# Substitutions in a minibinder against a pyrophosphokinase

The target is 2-amino-4-hydroxy-6-hydroxymethyldihydropteridine pyrophosphokinase from Thermodesulfobacteriota.

Target sequence: MHKVFVGIGSNLGDKKSYCKRALAFLNILPQTKIKRCSSFYLTEPVKEKNQPWFLNLVVLLQTDLGYQQLFFWLKHIEHILGRFPTWEKGPRIIDLDLLLYDDLIINSPNLIIPHPQFHKRGFVLAPLAEIAQEEIHPLLKQSFKQLWANHKFKEWVIRLK

Starting minibinder: MIEELARKVEAAFKKKGVPVSFNDPEQVRRLARRFRRAKDHKHDVLAEFLEDYLEGRERGDPKGAERALADFLLAAYIFFLQ

Folding the sequences together gives this model.
């Protein structure tokens, strides 16, 4: 059994519906169970100010899937959700990011674990600190609480009820 | 492609002795209740999609209902046929 953190984000369409459907598909994956789920967070875009705000959350999974199988399923769920509004054609933006898989360090062309930027993203750190504040980043050797406390970006990250 | 998936899922349920017509709301309710009786979160996911489907039909939201049924068929395929 493996401990995995996954980031979920949407900034287009019915964002809450996309995020909830992503959670449902994560729960149905073979050998996989959601252990904890953060609150939803409304977050300000950093680079392109004209796009809609994001809805973000983070989940803690327990799984027997290997990290490559899990990554394949995450991309498949993104595809399912982006391709199946049957009455409306076009992408719906949903992101499922593999943040951590146990203490593994993977650096390959298509998958990097720990996610290379998550310690610099308030929309990831806030929900991680909410559900797993004592967990340690395997490269940075700091807890999620410490990473959040030392966070310096000024974008809005608003916890929703 | 969704129609083919529906046929595969319906055939699998028929083999298990649980035939269902998704155009019959009462059959769908019975299936959702059956999933809820398993008392585990994977069956709860399946039930939730069916319940969303019924809710969409009841309030006259055909797009929401179609989406929920498609989600159910894909989740059922993953759960039962993978």
């Amino acid at each position: 059994m493996h401990k995995v953190f996954v980031g979920i984000g949407s900034n287009l369409g019915d964002k809450k519906s996309y995020c909830k459907r992503a959670l449902a598909f994560l729960n149905i994956l073979p050998q996989t169970k959601i252990k904890r789920c953060s609150s939803f967070y409304l977050t300000e875009p950093v680079k392109e100010k004209n796009q809609p705000w994001f809805l973000n959350l983070v989940v803690l999974l327990q799984t027997d899937l290997g990290y490559q199988q899990l990554f394949f399923w995450l991309k498949h769920i993104e595809h399912i959700l982006g391709r199946f509004p049957t009455w409306e054609k076009g992408p719906r933006i949903i992101d499922l990011d593999l943040l951590l898989y146990d203490d593994l360090i993977i650096n390959s062309p298509n998958l990097i674990i720990p996610h290379p930027q998550f310690h610099k993203r308030g929309f990831v750190l806030a929900p991680l600190a909410e559900i797993a504040q004592e967990e340690i980043h395997p490269l940075l050797k700091q807890s999620f609480k410490q990473l959040w406390a030392n966070h310096k970006f000024k974008e809005w990250v608003i916890r929703l009820k | 492609m969704i129609e083919e998936l529906a046929r595969k899922v319906e055939a699998a349920f028929k083999k298990k002795g649980v035939p269902v017509s998704f155009n019959d709301p009462e059959q769908v309710r019975r299936l959702a209740r059956r999933f809820r009786r398993a008392k585990d979160h994977k069956h709860d996911v399946l039930a939730e999609f069916l319940e969303d489907y019924l809710e969409g039909r009841e309030r006259g939201d055909p797009k929401g209902a179609e989406r929920a049924l498609a989600d159910f068929l894909l989740a059922a395929y993953i759960f039962f046929l993978q």

All structures and binding effects described here are computed, and none has been tested by experiment.

Step 1. The binder's Lys63, in helix 4, packs against the target's Trp87, and the substitution is Lys63 to Phe. Predicted binding is about the same, so the starting design remains the incumbent. Phe63 also lies against Trp87, while the binder's His41 gains a hydrogen bond to the backbone of the target's Asn27 and the binder's Ala70 meets the target's Phe84. The long stem of lysine may already serve the tryptophan as well as a ring does.

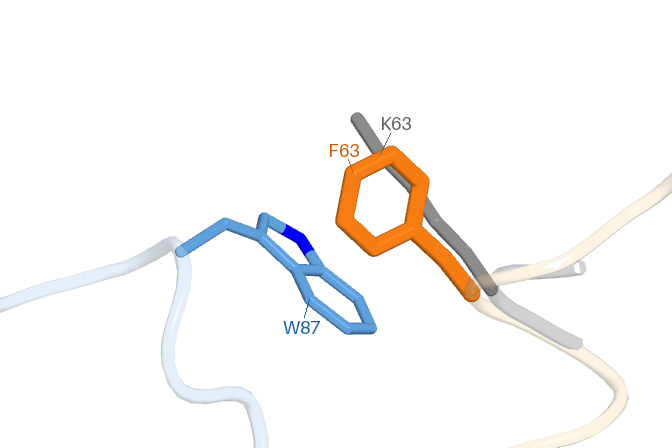
Lys63 to Phe beside Trp87, with the old side chain in gray, the new one in orange and the target in blue. These views use one predicted model apiece and draw its polar contacts as dashes; the discussion ignores those that don't recur across predictions.

Step 2. Asp71 to Gly changes a helix 4 residue that forms a salt bridge with the target's Arg21 and packs on its Phe25. The modelled interaction gets much weaker, and the variant is dropped. It has no reliable bound pose from which to read contacts. Glycine gives up both the charge and the packing, and it tends to loosen helices, so any of these could contribute.

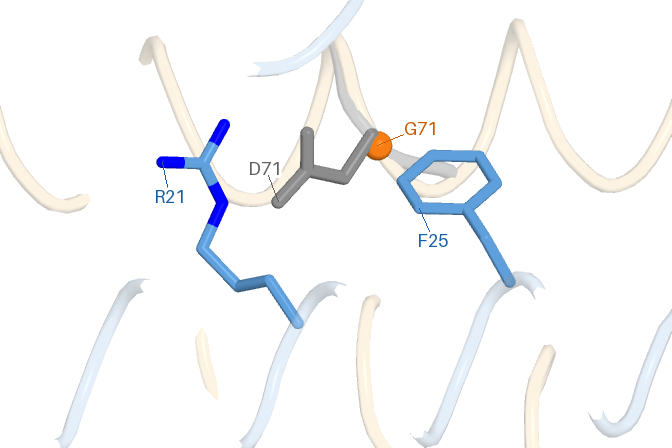
Asp71 to Gly, overlaid on the incumbent's pose, with the target's Arg21 and Phe25.

Step 3. This step combines His41 to Phe, Lys63 to Val and Asp71 to Gln. His41, in helix 3, rests on the target's Asn27 and Lys33, while Lys63 touches Trp87 and Asp71 pairs with Arg21. The variant is predicted to bind far worse and is set aside. Its placement on the target is uncertain. Glutamine cannot form a salt bridge, so this result and step 2 both fit a need for negative charge at 71, though the other substitutions may share the blame.

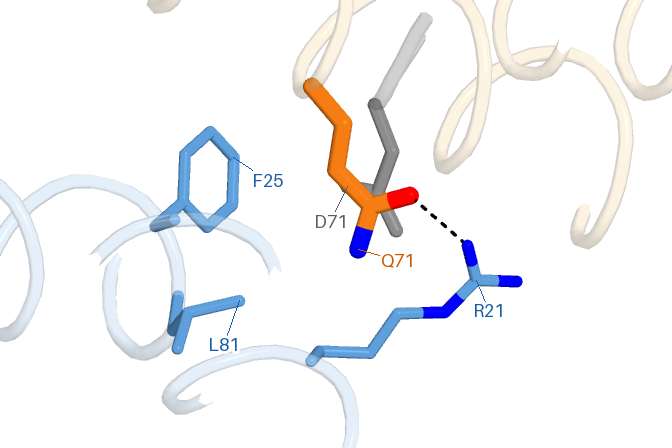
Asp71 to Gln with the target's Arg21, Phe25 and Leu81.

Step 4. Next come Leu46 to Thr and Phe49 to Lys in helix 3, with Phe79 to Lys in helix 4. Leu46 and Phe79 pack on the target's Ile28, and Phe49 covers its Ala24 and Phe25. Predicted binding falls sharply, and the incumbent stays. No convincing complex emerges. Polar and charged groups probably make poor partners for this greasy stretch of target helix, although the individual effects cannot be separated.

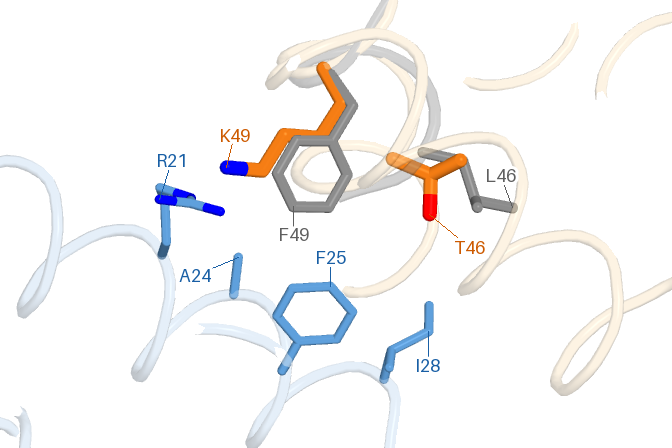
Phe49 to Lys and Leu46 to Thr, overlaid on the incumbent's pose, with the target's Arg21, Ala24, Phe25 and Ile28.

Step 5. Helix 4 receives Glu66 to Pro, Leu74 to Pro and Phe79 to Met. Glu66 has no steady contact with the target, Leu74 packs on the target's Phe25 and Phe84, and Phe79 touches Ile28. The modelled interaction gets weaker, and none of the substitutions is kept. The pose is again unreliable. Proline cannot donate the backbone hydrogen bond that a helix needs, so distortion of helix 4 is a plausible cause.

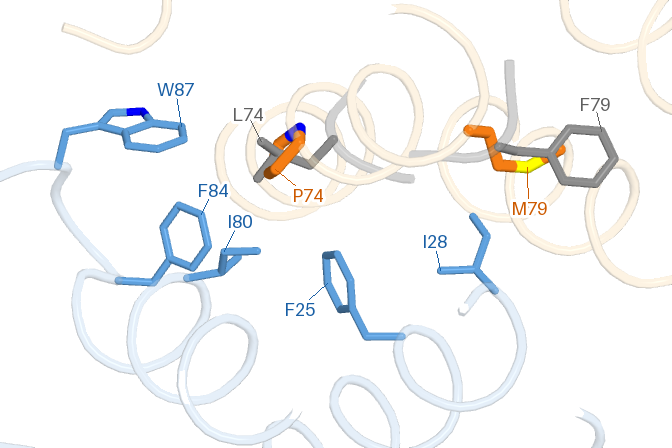
Leu74 to Pro and Phe79 to Met with the target's Phe25, Ile28, Ile80, Phe84 and Trp87.

Step 6. The substitutions are His41 to Val, Glu66 to Leu and Leu74 to Val. His41 touches the target's Asn27 and Lys33, Glu66 has no regular partner, and Leu74 lies on Phe25 and Phe84. This design is predicted to bind better and becomes the incumbent. Val41 keeps Asn27 but leaves Lys33, and Leu66 makes no steady contact. Val74 holds on to Phe25 and trades Phe84 for Ile80, while the binder's Ile78 loses touch with Phe25. A smaller residue at 74 may let the helix settle differently, but the gain belongs to the set as a whole.

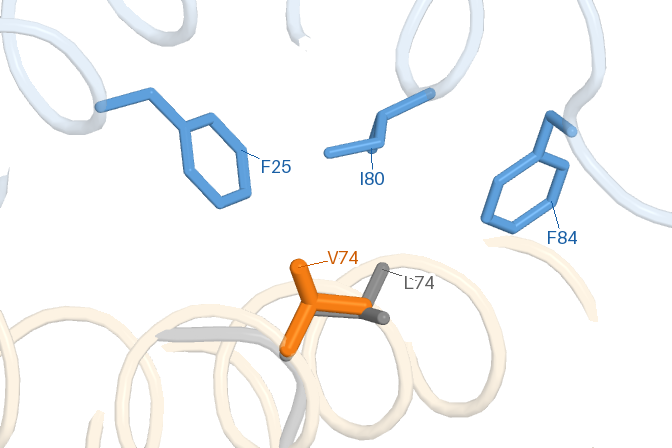
Leu74 to Val with the target's Phe25, Ile80 and Phe84.

Step 7. Arg67 to Lys, Ala75 to Leu and Ile78 to Tyr all fall in helix 4. Arg67 packs against the target's Arg21 despite their shared charge, Ala75 grazes Phe25 and Ile28, and Ile78 sits on Ile28 and Trp73. The result is a far weaker modelled interaction, and the variant is discarded. It finds no dependable pose. Extra bulk at 75 and 78 could crowd the hydrophobic patch, though the loss of arginine at 67 may matter too.

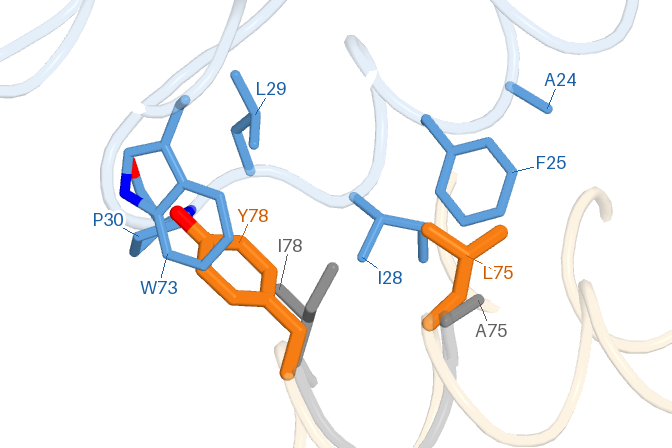
Ile78 to Tyr and Ala75 to Leu, overlaid on the incumbent's pose, with target residues including Phe25, Ile28 and Trp73.

Step 8. Here Lys42 to Asp is joined by Leu66 to Ile and Arg67 to Met. Lys42, in helix 3, hydrogen bonds to the backbone of the target's Asn27, Leu29 and Thr32 and packs on Ile28. Leu66 has no steady partner, and Arg67 lies against Arg21. The design is predicted to bind much worse, so the incumbent holds. Its bound position is unclear. Lysine can donate hydrogen bonds to the carbonyl oxygens exposed at the end of a helix, whereas aspartate would repel them. That is a likely cost, but Arg67 is lost at the same time.

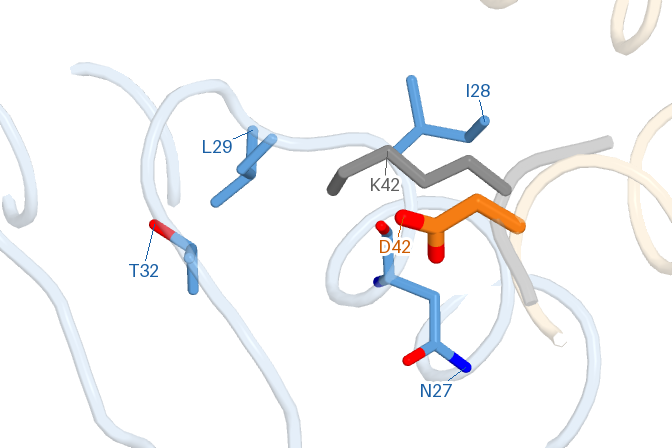
Lys42 to Asp, overlaid on the incumbent's pose, with the target's Asn27, Ile28, Leu29 and Thr32.

Step 9. Arg67 to Phe is made alone, at the position where the binder's arginine packs beside the target's like-charged Arg21. The modelled interaction becomes far weaker, and Arg67 stays. There is no trustworthy pose to inspect. Arginines can stack their flat ends together, especially with an acid such as the binder's Asp71 nearby, and that arrangement may be hard to replace. The Lys and Met variants fit this reading, although both carried other changes.

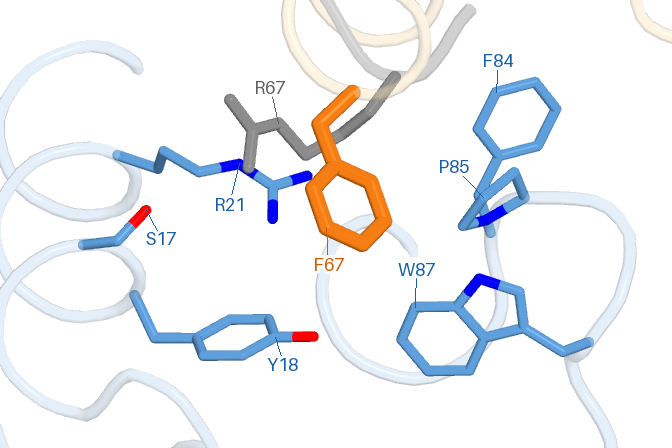
Arg67 to Phe with target residues including Ser17, Arg21, Phe84 and Trp87.

Step 10. Val74 to Ser alters the helix 4 residue that packs on the target's Phe25 and Ile80. Predicted binding improves, making this the new incumbent. Ser74 touches the same residues, so the contacts do not explain the gain. The site may favor a small side chain that leaves the helix intact, which would also fit the earlier valine and proline variants.

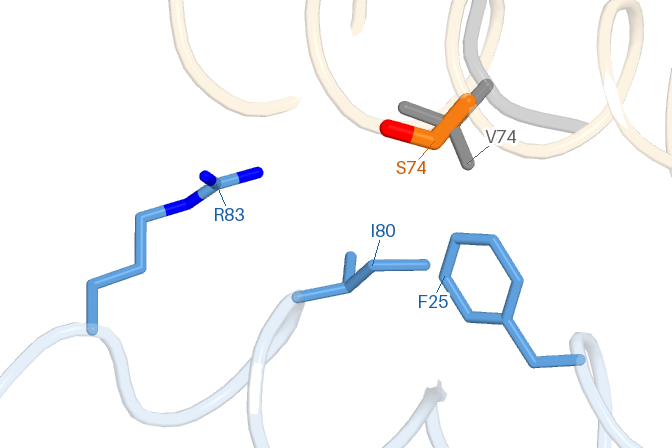
Val74 to Ser with the target's Phe25, Ile80 and Arg83.

Step 11. Ala12 to Leu is in helix 1, where the alanine makes no steady contact with the target. The variant is predicted to bind better, and Leu12 is carried forward. The leucine does not engage the target either, but the binder's Ala70 now packs on the target's Phe84. That contact also appeared in step 1 without a benefit, so the reason is uncertain. Leucine may act indirectly by firming up the binder's own fold.

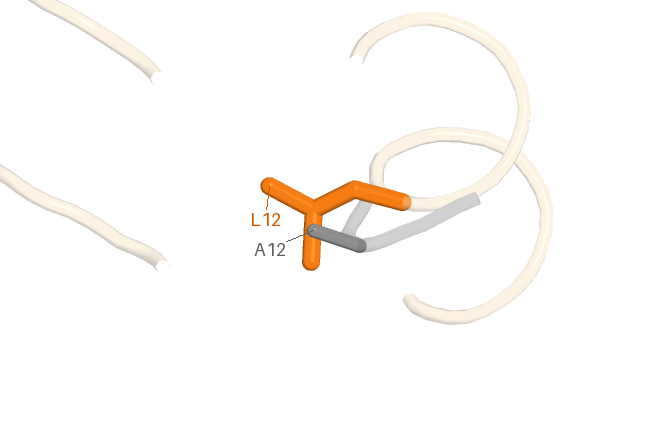
Ala12 to Leu, with no target residue close enough to be drawn.

Step 12. In helix 2, Ala38 to Lys replaces another residue with no regular target partner. The modelled interaction is essentially unchanged, and the incumbent keeps its alanine. Lys38 also stays clear of the target, which probably leaves its charge little to act on.

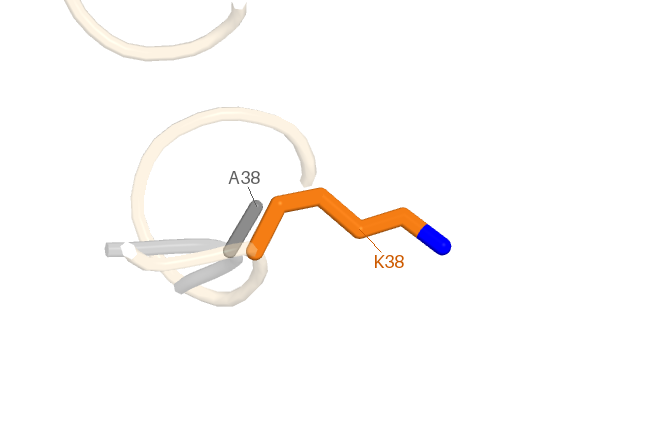
Ala38 to Lys, with no target residue close enough to be drawn.

Step 13. In the current incumbent, Leu66 of helix 4 has come to rest on the target's Trp87, and this step tries Leu66 to Tyr. Predicted binding holds about level, and the substitution is not adopted. Tyr66 makes no steady target contact, and the binder's Ala70 loses Phe84. Neither of the lost contacts seems to carry much weight here.

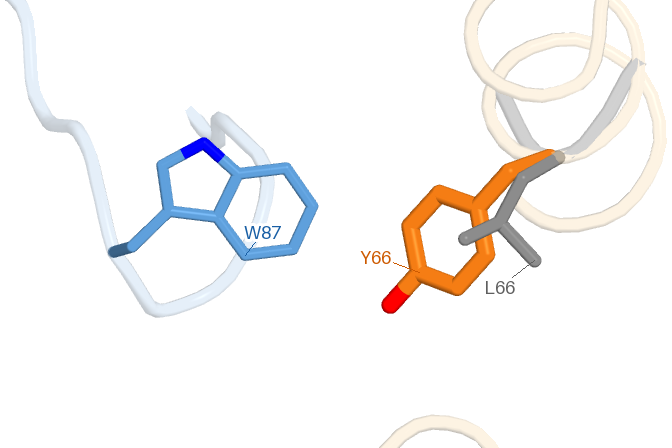
Leu66 to Tyr with the target's Trp87.

Step 14. Gln82 to Arg changes the binder's last residue, which lies just beyond helix 4 and packs on the target's Trp73. The variant is predicted to bind worse, so Gln82 remains. Arg82 has no lasting contact with the target. The longer, charged side chain may prefer solvent to this largely nonpolar edge of the site.

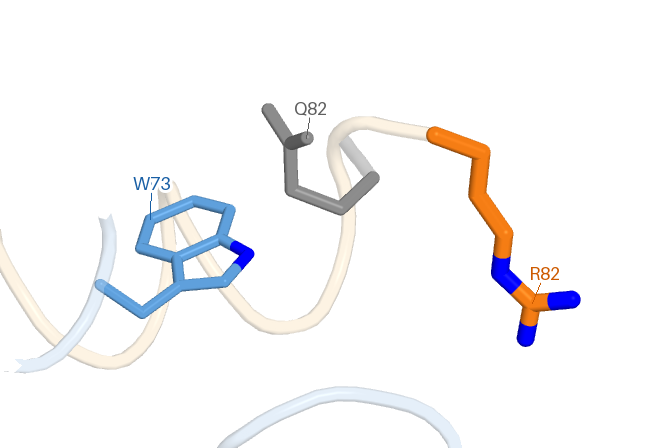
Gln82 to Arg with the target's Trp73.

Step 15. Leu66 to Tyr, Ala70 to Ser and Tyr77 to Arg are made together in helix 4. Leu66 touches the target's Trp87, Ala70 packs on Phe84, and Tyr77 has no steady partner. The modelled interaction gets stronger, and all are kept. Tyr66 now packs on Pro85 and Trp87, Ser70 just brushes Arg83, and Arg77 has no steady target contact. Elsewhere, the binder's Lys42 regains its packing on Ile28, its Leu81 meets Trp73, and its Gln82 hydrogen bonds to the backbone of Ile28. Tyrosine alone made no difference in step 13, so the gain seems to need Ser70, Arg77 or both, perhaps through a small shift of the helix.

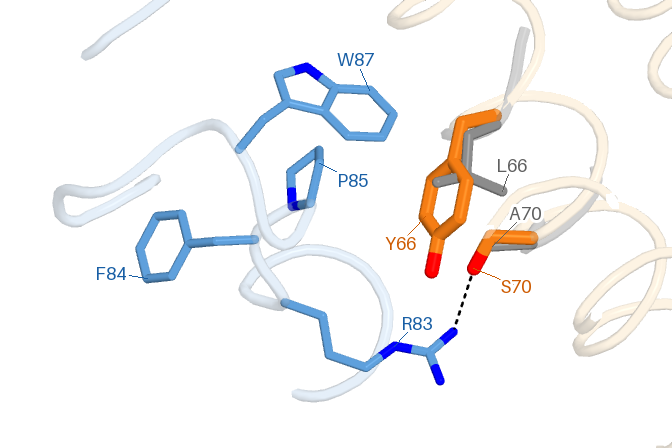
Leu66 to Tyr and Ala70 to Ser with the target's Arg83, Phe84, Pro85 and Trp87.

The design from step 15 is the best overall. It has a confidently modelled interface and is predicted to bind far better than the start, from which it differs by Leu12, Val41, Tyr66, Ser70, Ser74 and Arg77.

Final minibinder: MIEELARKVEALFKKKGVPVSFNDPEQVRRLARRFRRAKDVKHDVLAEFLEDYLEGRERGDPKGAYRALSDFLSAARIFFLQ

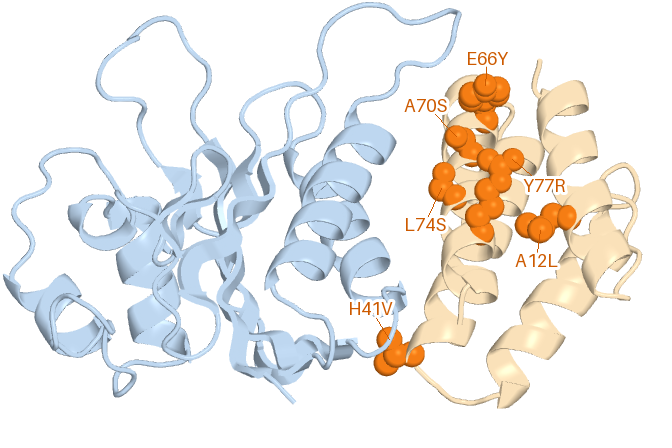
The final complex, with the target in pale blue, the binder in pale orange and the side chains that differ from the start as orange spheres.

For this target, the predictions favor a hydrophobic face over Ala24, Phe25, Ile28 and Trp73, supplied by the binder's Val45, Leu46, Phe49, Ile78, Phe79 and Leu81. Around it, they favor Asp71 and Arg67 together at the target's Arg21, a lysine at 42 to reach the backbone of Asn27, Leu29 and Thr32, and a glutamine at 82 near Ile28. Binder position 74 does best with a small serine against Phe25 and Ile80. The target's Trp87 loop is more tolerant, accepting Lys or Phe at binder position 63 and Leu or Tyr at 66. Away from the interface, leucine is favored over alanine at 12.

The predictions argue most directly against glycine at 71, phenylalanine at 67 and arginine at 82. With less certainty, because the substitutions came in groups, they also discourage charges on the hydrophobic face, an acid at 42, extra bulk at 75 and 78, and proline within helix 4.